The target is a protein-disulfide isomerase from Sphingomonadaceae, a type of enzyme that rearranges disulfide bonds. The site combines its leucine-rich N-terminus, the stretch from Y107 to L115, P163, and a helix running through K197 to Q212 into a loop bearing A217.

Target sequence: MRLTLAALLLPVAALAGCNSNTAATNGSTPAPAASAAAAPAGSNWVDTVARTPEGGVRMGNPDAPVKLVEYGSRACPYCAKFDAEGFPALKAGPIAKGTVSYEFREYPVHGSLDLAPILLGKCVDDSIFFPMLDQMMQNQQTLLANVETAQREIAQTLPNGTPNQIATAWAEKLGYIDFVKQRGLPEAKARACLADKGGVDALAKNAAAAEQSYNVAGTPTFLINNKPVAGVNDWAGLKPQLNAAGAGI

Starting binder, a 94-residue minibinder: SLIKAFAPLFPGPPSEQLKHVIRAFAIPYAKAESDEEREEIKKLIREAYEELKKVEPKEKAEKMEKEMEEALEEFKKTKDFATMVFKVFDILNQ

The two are predicted to dock like this:
């Protein structure tokens, strides 16, 4: 039997022997807070936003000693809960201090349902990315109230639809187009982003890379310093792991 | 079997574990360089569906398997990776 088929199922095995951050592998024992440079004069780390080669968006000090990544979905209830319960404490504390950087990476765990909020959420300027993400998470229950009916109608009317056509249909039926328009994304631009094949292609590539590099299979999946945090899907589980890595929360 | 060895590596109940295994095979199918490799991967996907039929309603799992076979055949014709990926995700989220 050749390893070529099995190797794609176990990409994390090559990373399991890495000893680059022993605090992330030791669990819940806090480490002393890591040192970090202050933000440049006239700026703050919470407003320092950049897009990454992995297709994510990072808030904070790019040289933070603790690098937190969330693979998330704007339609995932656990991601909305983390946004409500953990993210404010992270912003006010270790992100502002430059000790933690936070990167949100899209993972379309719900398939084409996730395309609509992803394409629209990435359609905005860097300064709007995290405010729009927060708004979609905070309004998730309202936006997803009619998913079952919408899913049935889309399956009936677009059985051979392209991902972009299906994403536009989701955005229309769930009210995402009006939602983002009220928050500064004009409808014409929103529809252009929903129709952009390049955005769908990039997301598929990045989702495949997440699975191959880190065994991402659900959301939220957290990485601390490029190592997956096993069995953690909420703030209560994540906070001790961040402190073990030196976050100082 | 290989399926039974890999499924426990994924989180969740057995049905969700098997869906992750099936998804994980779809990427190598798209990257395979020969029809022989594609047929070997399709055999593994069929084996995973035989296990899935033990933990899901049979009619539902059979429908998912048929839709999966159709998505893989469409990819052979079009080579559209993104379309295949999102069809696979949608099939497995039913």
């Amino acid at each position: 039997m050749r390893l070529t088929l099995a190797a794609l199922l176990l990409p994390v095995a090559a990373l399991a022997g890495c000893n680059s951050n022993t605090a992330a592998t030791n669990g819940s024992t806090p480490a002393p807070a890591a040192s970090a440079a202050a933000a440049p004069a006239g700026s703050n780390w919470v407003d320092t936003v950049a897009r990454t080669p992995e297709g994510g968006v990072r808030m904070g000090n790019p040289d933070a000693p603790v690098k937190l990544v969330e693979y998330g979905s704007r339609a995932c209830p656990y991601c909305a809960k983390f946004d409500a319960e953990g993210f404010p404490a992270l912003k006010a504390g270790p992100i502002a201090k430059g000790t933690v950087s936070y990167e949100f990476r899209e993972y379309p765990v719900h398939g084409s349902l996730d395309l609509a909020p992803i394409l629209l959420g990435k359609c905005v300027d860097d300064s709007i990315f995290f405010p729009m993400l927060d708004q979609m998470m905070q309004n998730q229950q309202t936006l997803l109230a009619n998913v079952e009916t919408a899913q049935r109608e889309i399956a009936q009317t677009l059985p051979n639809g392209t991902p972009n056509q299906i994403a536009t249909a989701w955005a229309e039926k769930l009210g995402y187009i009006d939602f983002v328009k009220q928050r500064g994304l004009p409808e014409a631009k929103a529809r252009a982003c929903l129709a952009d094949k390049g955005g769908v292609d990039a997301l598929a590539k990045n989702a495949a890379a997440a699975e191959q590099s880190y065994n991402v299979a659900g959301t939220p999946t957290f990485l601390i310093n490029n190592k997956p945090v096993a069995g953690v899907n909420d703030w209560a589980g994540l906070k001790p792991q961040l402190n073990a890595a030196g976050a100082g929360i | 079997s290989l399926i039974k060895a890999f499924a426990p590596l994924f989180p969740g109940p057995p049905s969700e574990q098997l869906k992750h295994v099936i998804r994980a095979f779809a990427i190598p199918y798209a990257k395979a360089e020969s029809d022989e490799e594609r047929e070997e991967i399709k055999k593994l996907i069929r084996e995973a569906y035989e296990e899935l039929k033990k933990v899901e309603p049979k009619e539902k799992a059979e429908k998912m398997e048929k839709e999966m076979e159709e998505a893989l055949e469409e990819f052979k014709k079009t080579k559209d990776f993104a379309t295949m990926v999102f069809k696979v995700f949608d099939i497995l989220n039913q």

All structures and binding changes here come from a computational model assessing predicted interfaces, not from measurement. Each candidate is made from the parent sequence, the best design so far. Residues numbered above 100 are the target's; the others are the binder's unless marked.

The first candidate is R23G+I41H+D90G. In the parent sequence, R23 rests on E211, I41 grazes target L5, and D90 hydrogen-bonds to the side chain and backbone of S112. The set is predicted to disfavor binding. H41 reaches target L3, but the glycines keep only faint contact and the binder shifts. Losing the S112 bonds is one plausible cost.

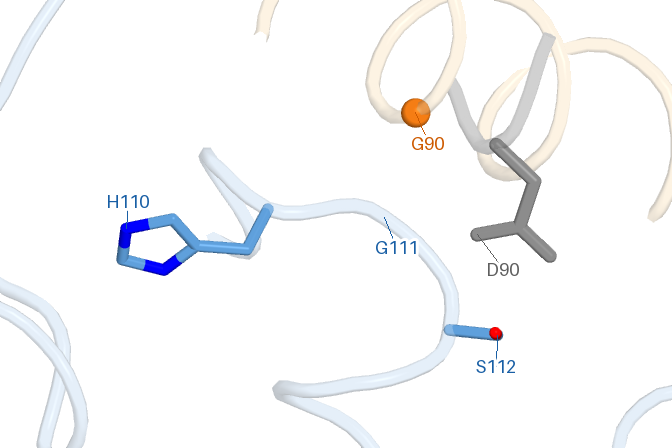
D90G beside target H110, G111 and S112, with the old side chain gray, the new one orange and target residues blue. Throughout, dashed lines are the polar contacts of just the one model drawn; the discussion ignores those that don't recur across predictions.

Next is H20Q+I41V+F81Y+A82V. H20 lies against A217, I41 near target L5, F81 on A204 and A208, and A82 on V200 and D201. The predicted effect is strongly unfavorable. Q20 gains a bond to the A217 backbone, but Y81 nearly loses contact, V82 leaves V200, and the D80 salt bridge to K197 breaks. Added bulk may unseat this end of binder helix 5.

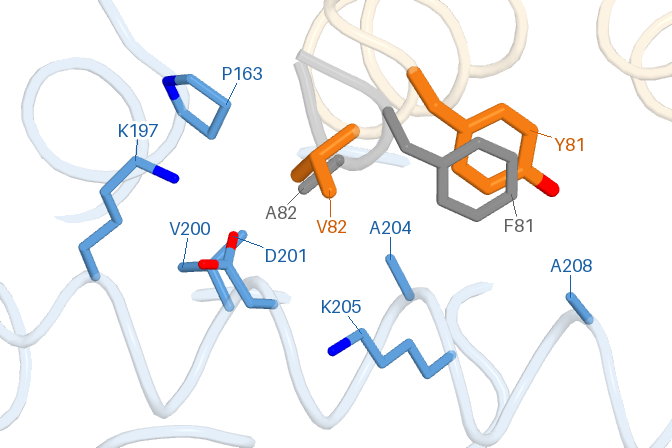
A82V and F81Y near target V200, D201, A204 and A208.

L9Q+F10Y changes L9, which has no steady contact, and F10, which brushes A217. Predicted binding is essentially unaltered. Q9 skims target L10 and Y10 settles against N215 and A217, so extra contact alone need not help.

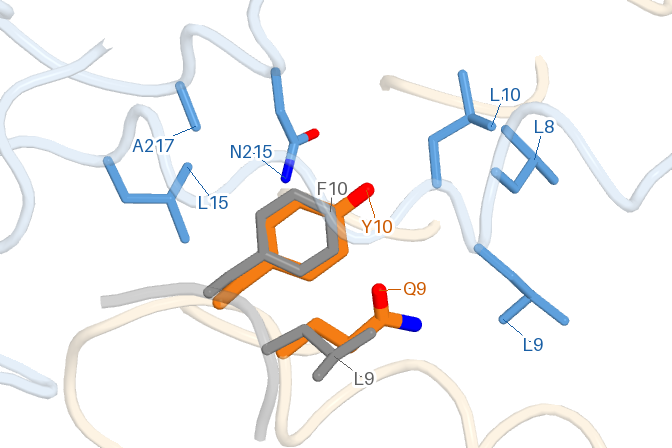
F10Y and L9Q near target L10, N215 and A217.

In L2I+H20F+A24V+D80S, L2 and A24 start out lightly touching target M1 and L9 respectively, H20 meets A217, and D80 pairs with K197. This variant is expected to fall far short of the parent sequence. F20 spreads over N215 to A217, while V24 and S80 make no steady contact. The lost charge pair may contribute.

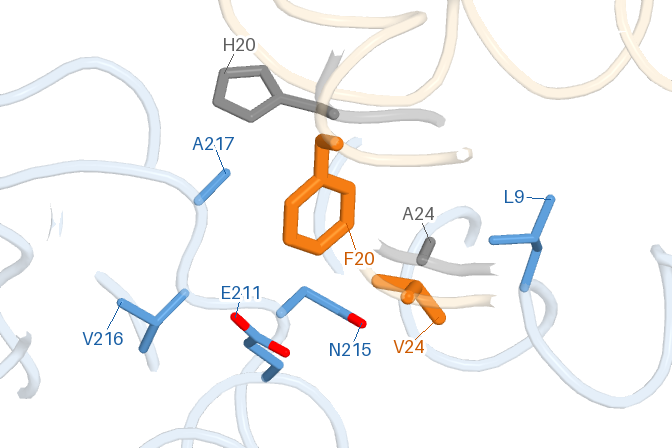
H20F and A24V near target L9, N215, V216 and A217.

F25Y+A82S+F86L+L92F replaces F25 on target L9, A82 on V200 and D201, the noncontacting L92, and F86, which nestles among P108, G111, L115, V200 and L203. The combination is predicted to disfavor binding strongly. S82 bonds to K197 and D201, but L86 touches only L115 and P163, and the binder moves. A short, branched leucine may fill this largely nonpolar hollow poorly.

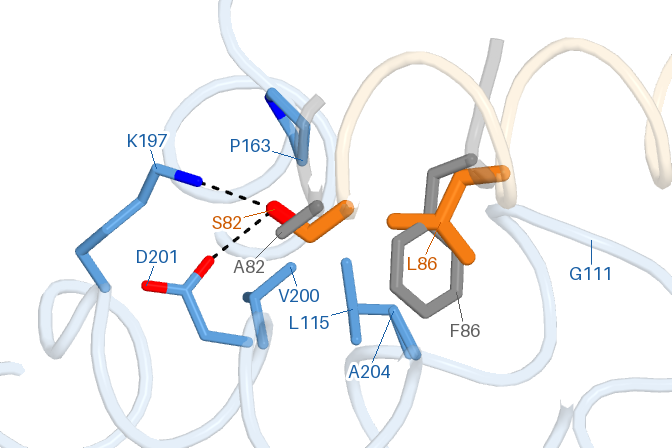
F86L and A82S near target L115, P163, K197, V200 and D201.

A24H+A82H enlarges two alanines, one just touching target L9, the other against V200 and D201. Its computed effect is strongly unfavorable. No reliable bound arrangement emerges, so crowding by the rings is only a guess.

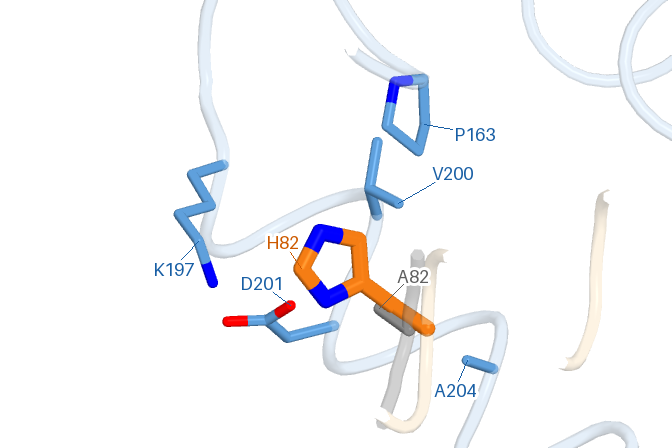
A82H with target K197, V200, D201 and A204.

P11G+D90P removes a proline that grazes A217 and the aspartate bonded to S112. Predicted binding is greatly reduced. G11 loses contact, and P90 merely leans on G111. Proline cannot replace the aspartate's hydrogen bonds and may also distort the helix.

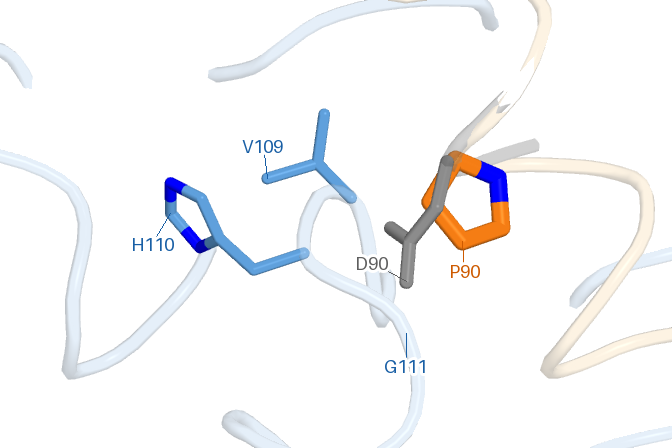
D90P near target V109, H110 and G111, with the old binder laid onto the new pose.

L9M+P28D+F81I+F86Y alters the noncontacting L9, P28 on target L8, F81 on A204 and A208, and F86 in its hollow. The candidate is expected to trail the parent sequence by a wide margin. D28 meets target L3 and Y86 bonds to the V200 and A204 backbone, but I81 loses contact and the K197 salt bridge goes. As with F81Y, the loss of the phenylalanine's packing is a suspect.

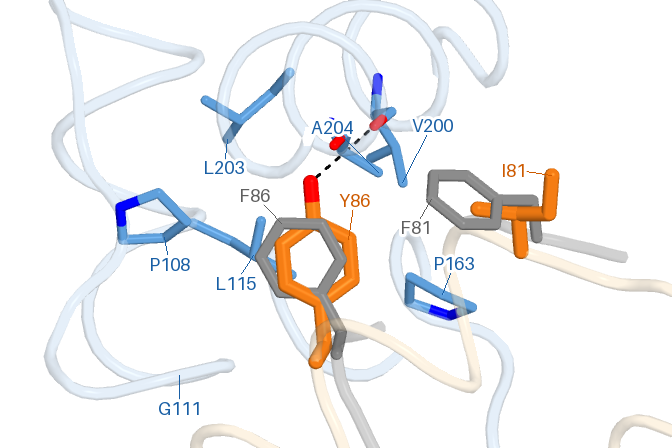
F86Y and F81I near target P108, L115, V200, L203 and A204.

L9W+I27L+L44F+D90Q changes L9 again, along with I27 on A208 and Q212, L44 on target L5, and D90 on S112. The model predicts that these strongly disfavor binding. It cannot place the binder with confidence, leaving no contacts to explain why.

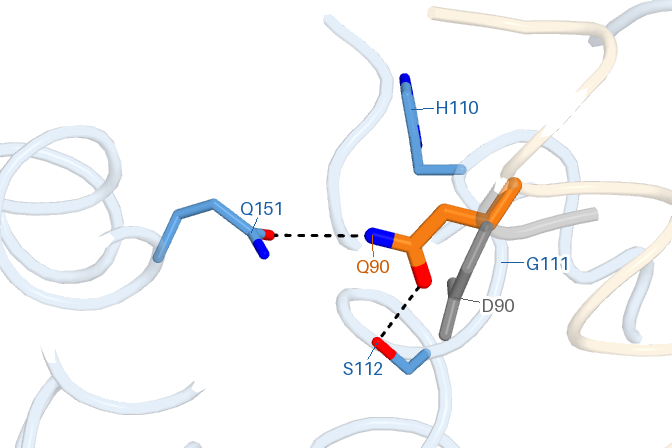
D90Q with target H110, G111, S112 and Q151.

F10Y+P28E revisits F10, at the edge of A217, and P28, on target L8. The predicted effect is favorable, and this becomes the parent sequence. Y10 rests on A217, E28 and K31 both hydrogen-bond to Q212, and F25 picks up target L8. Since F10Y was neutral alongside L9Q, P28E is the likelier contributor: glutamate can reach the Q212 amide, and removing proline may steady helix 2.

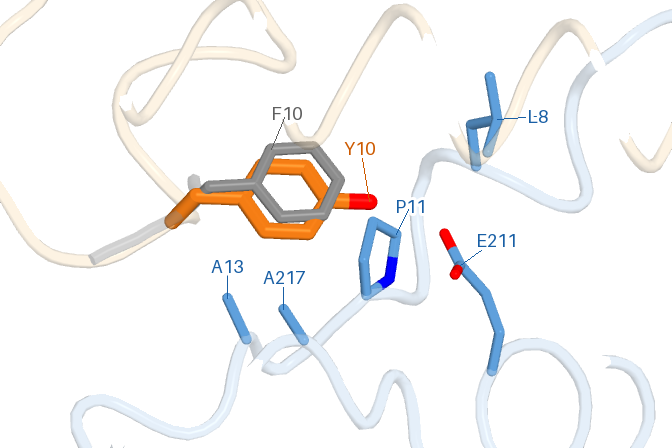
F10Y near target P11, E211 and A217.

K31A+L44S+D80S+N93V replaces the K31 bonded to Q212, L44 on target L5, D80 paired with K197, and N93, which touches H110 and bonds to the V109 backbone. Modelled binding is reduced. V93 keeps the H110 contact, but the other interactions at these positions vanish, and their combined loss probably matters.

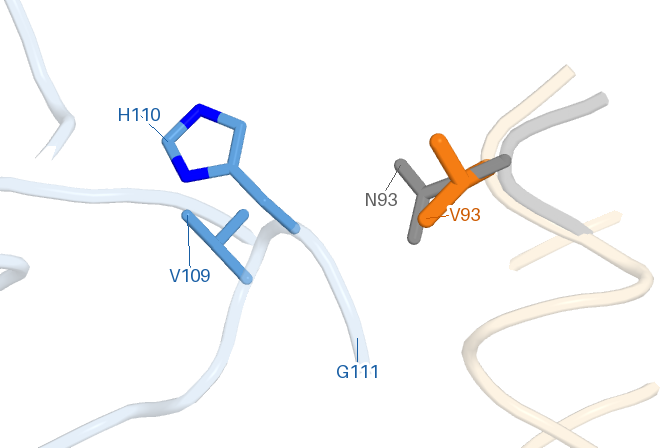
N93V beside target V109, H110 and G111.

L9Q+K31Q+I41F+F86M changes L9, now grazing target L9, K31 on Q212, the currently noncontacting I41, and F86 in the hollow. It is expected to surpass the parent sequence and takes its place. Q9 meets target P11, Q31 preserves the Q212 bond, and F41 covers target L5. M86 retains P108, G111 and L115, perhaps because flexible methionine adapts where leucine does not. No substitution can be credited alone.

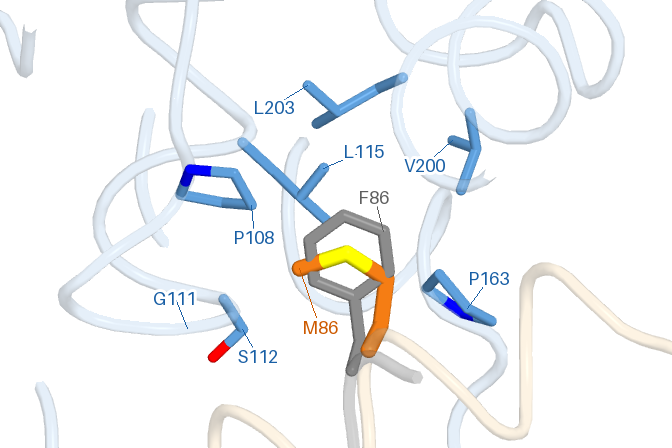
F86M among target P108, G111, L115, V200 and L203.

In A32V+E36D+D80F+D90E, A32 and E36 have no steady contacts to begin with, while D80 holds K197 and D90 holds S112. The set is predicted to disfavor binding strongly. V32 reaches target T4, but F80 loses the salt bridge and E90 only brushes its neighbors. Glutamate keeps the charge yet seems too long for the S112 bonds.

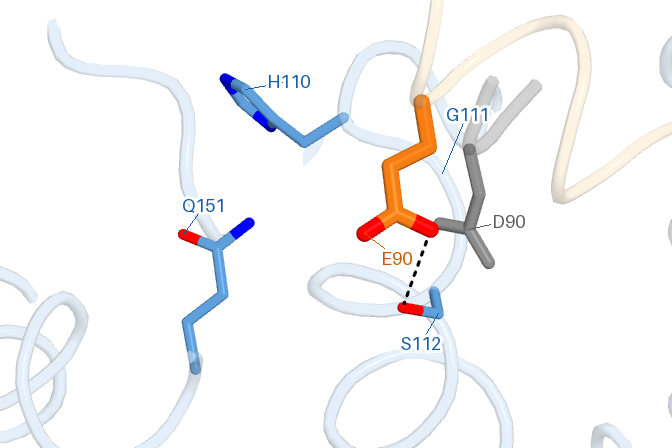
D90E near target H110, G111, S112 and Q151.

F25P+E40D+V85T replaces F25 on target L5 and L8, E40 in a salt bridge with target R2, and V85 on A204. The computed effect is unfavorable. T85 stays on A204, but P25 loses contact, D40 touches target M1 instead of R2, and a Y10 bond to E211 disappears. Proline may disturb helix 2, and aspartate may be too short for the charge pair.

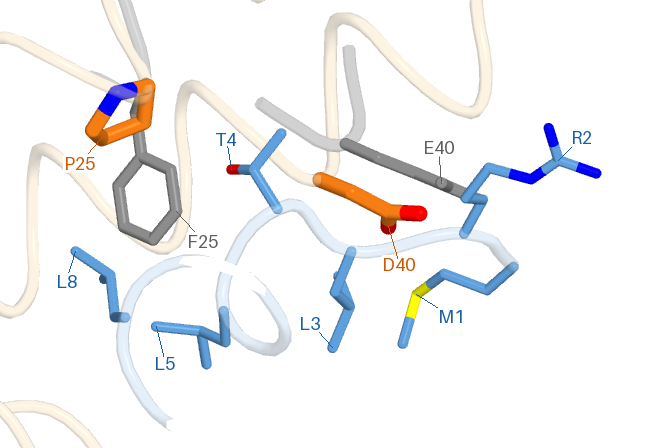
E40D and F25P near target M1, R2, L5 and L8.

Q9M+A82Y alters Q9 on target P11 and A82 on V200 and D201. Predicted binding drops sharply. M9 keeps its contact, whereas Y82 trades V200 for A204 and K205, and F81 leaves A204. Every larger residue tried at 82 accompanies a large loss, suggesting little spare room.

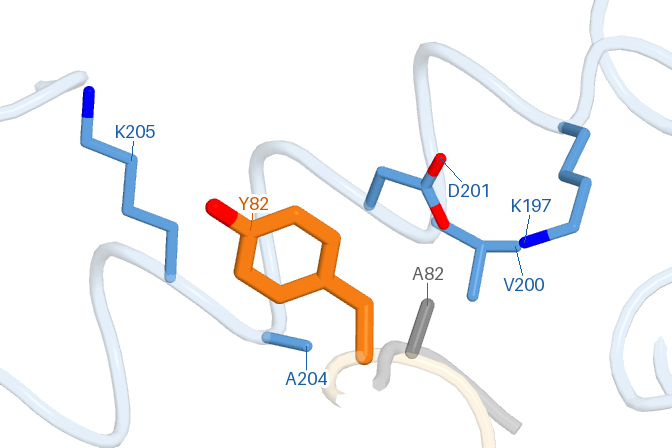
A82Y near target V200, D201, A204 and K205.

F6L+H20N+N93S shortens F6 on target L8 and L9, H20 on A217, and N93 on H110, the latter two also bonding to their partners' backbones. This variant is expected to outdo the parent sequence and replaces it. The smaller side chains keep their packing partners, though both hydrogen bonds go. The contacts do not explain the gain.

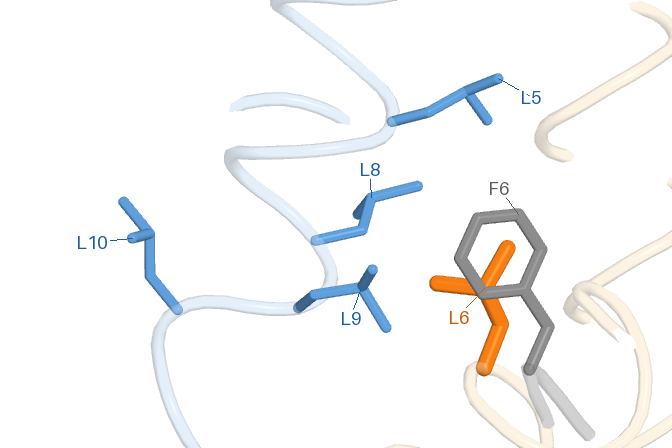
F6L beside target L5, L8, L9 and L10.

That candidate is the best overall, carrying F6L+L9Q+F10Y+H20N+P28E+K31Q+I41F+F86M+N93S. Its interface is modelled with confidence, and it is predicted to bind far better than the start.

Final binder: SLIKALAPQYPGPPSEQLKNVIRAFAIEYAQAESDEEREEFKKLIREAYEELKKVEPKEKAEKMEKEMEEALEEFKKTKDFATMVMKVFDILSQ

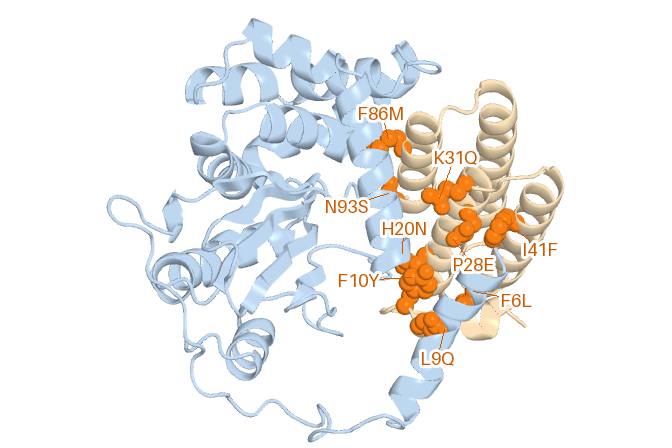
The final complex, with the target pale blue, the binder pale orange and side chains that differ from the start as orange spheres.

Because the substitutions came in groups, the preferences at single positions are inferences. The predictions favor an interface centered on binder helix 5: aspartate at 80 for K197, phenylalanine at 81 over A204 and A208, a small alanine at 82 against V200, methionine or phenylalanine at 86 by P108 and L115, and aspartate at 90 for S112. F89, never varied, lies across Y107 to V109.

Around that core, they favor hydrogen-bonding side chains at 28 and 31 for Q212, glutamate at 40 for target R2, and nonpolar residues such as L6 against the target's N-terminal leucines. They argue against enlarging 82, putting proline at helical positions 25 or 90, and giving up D80, F81 or D90, even when new contacts appear elsewhere.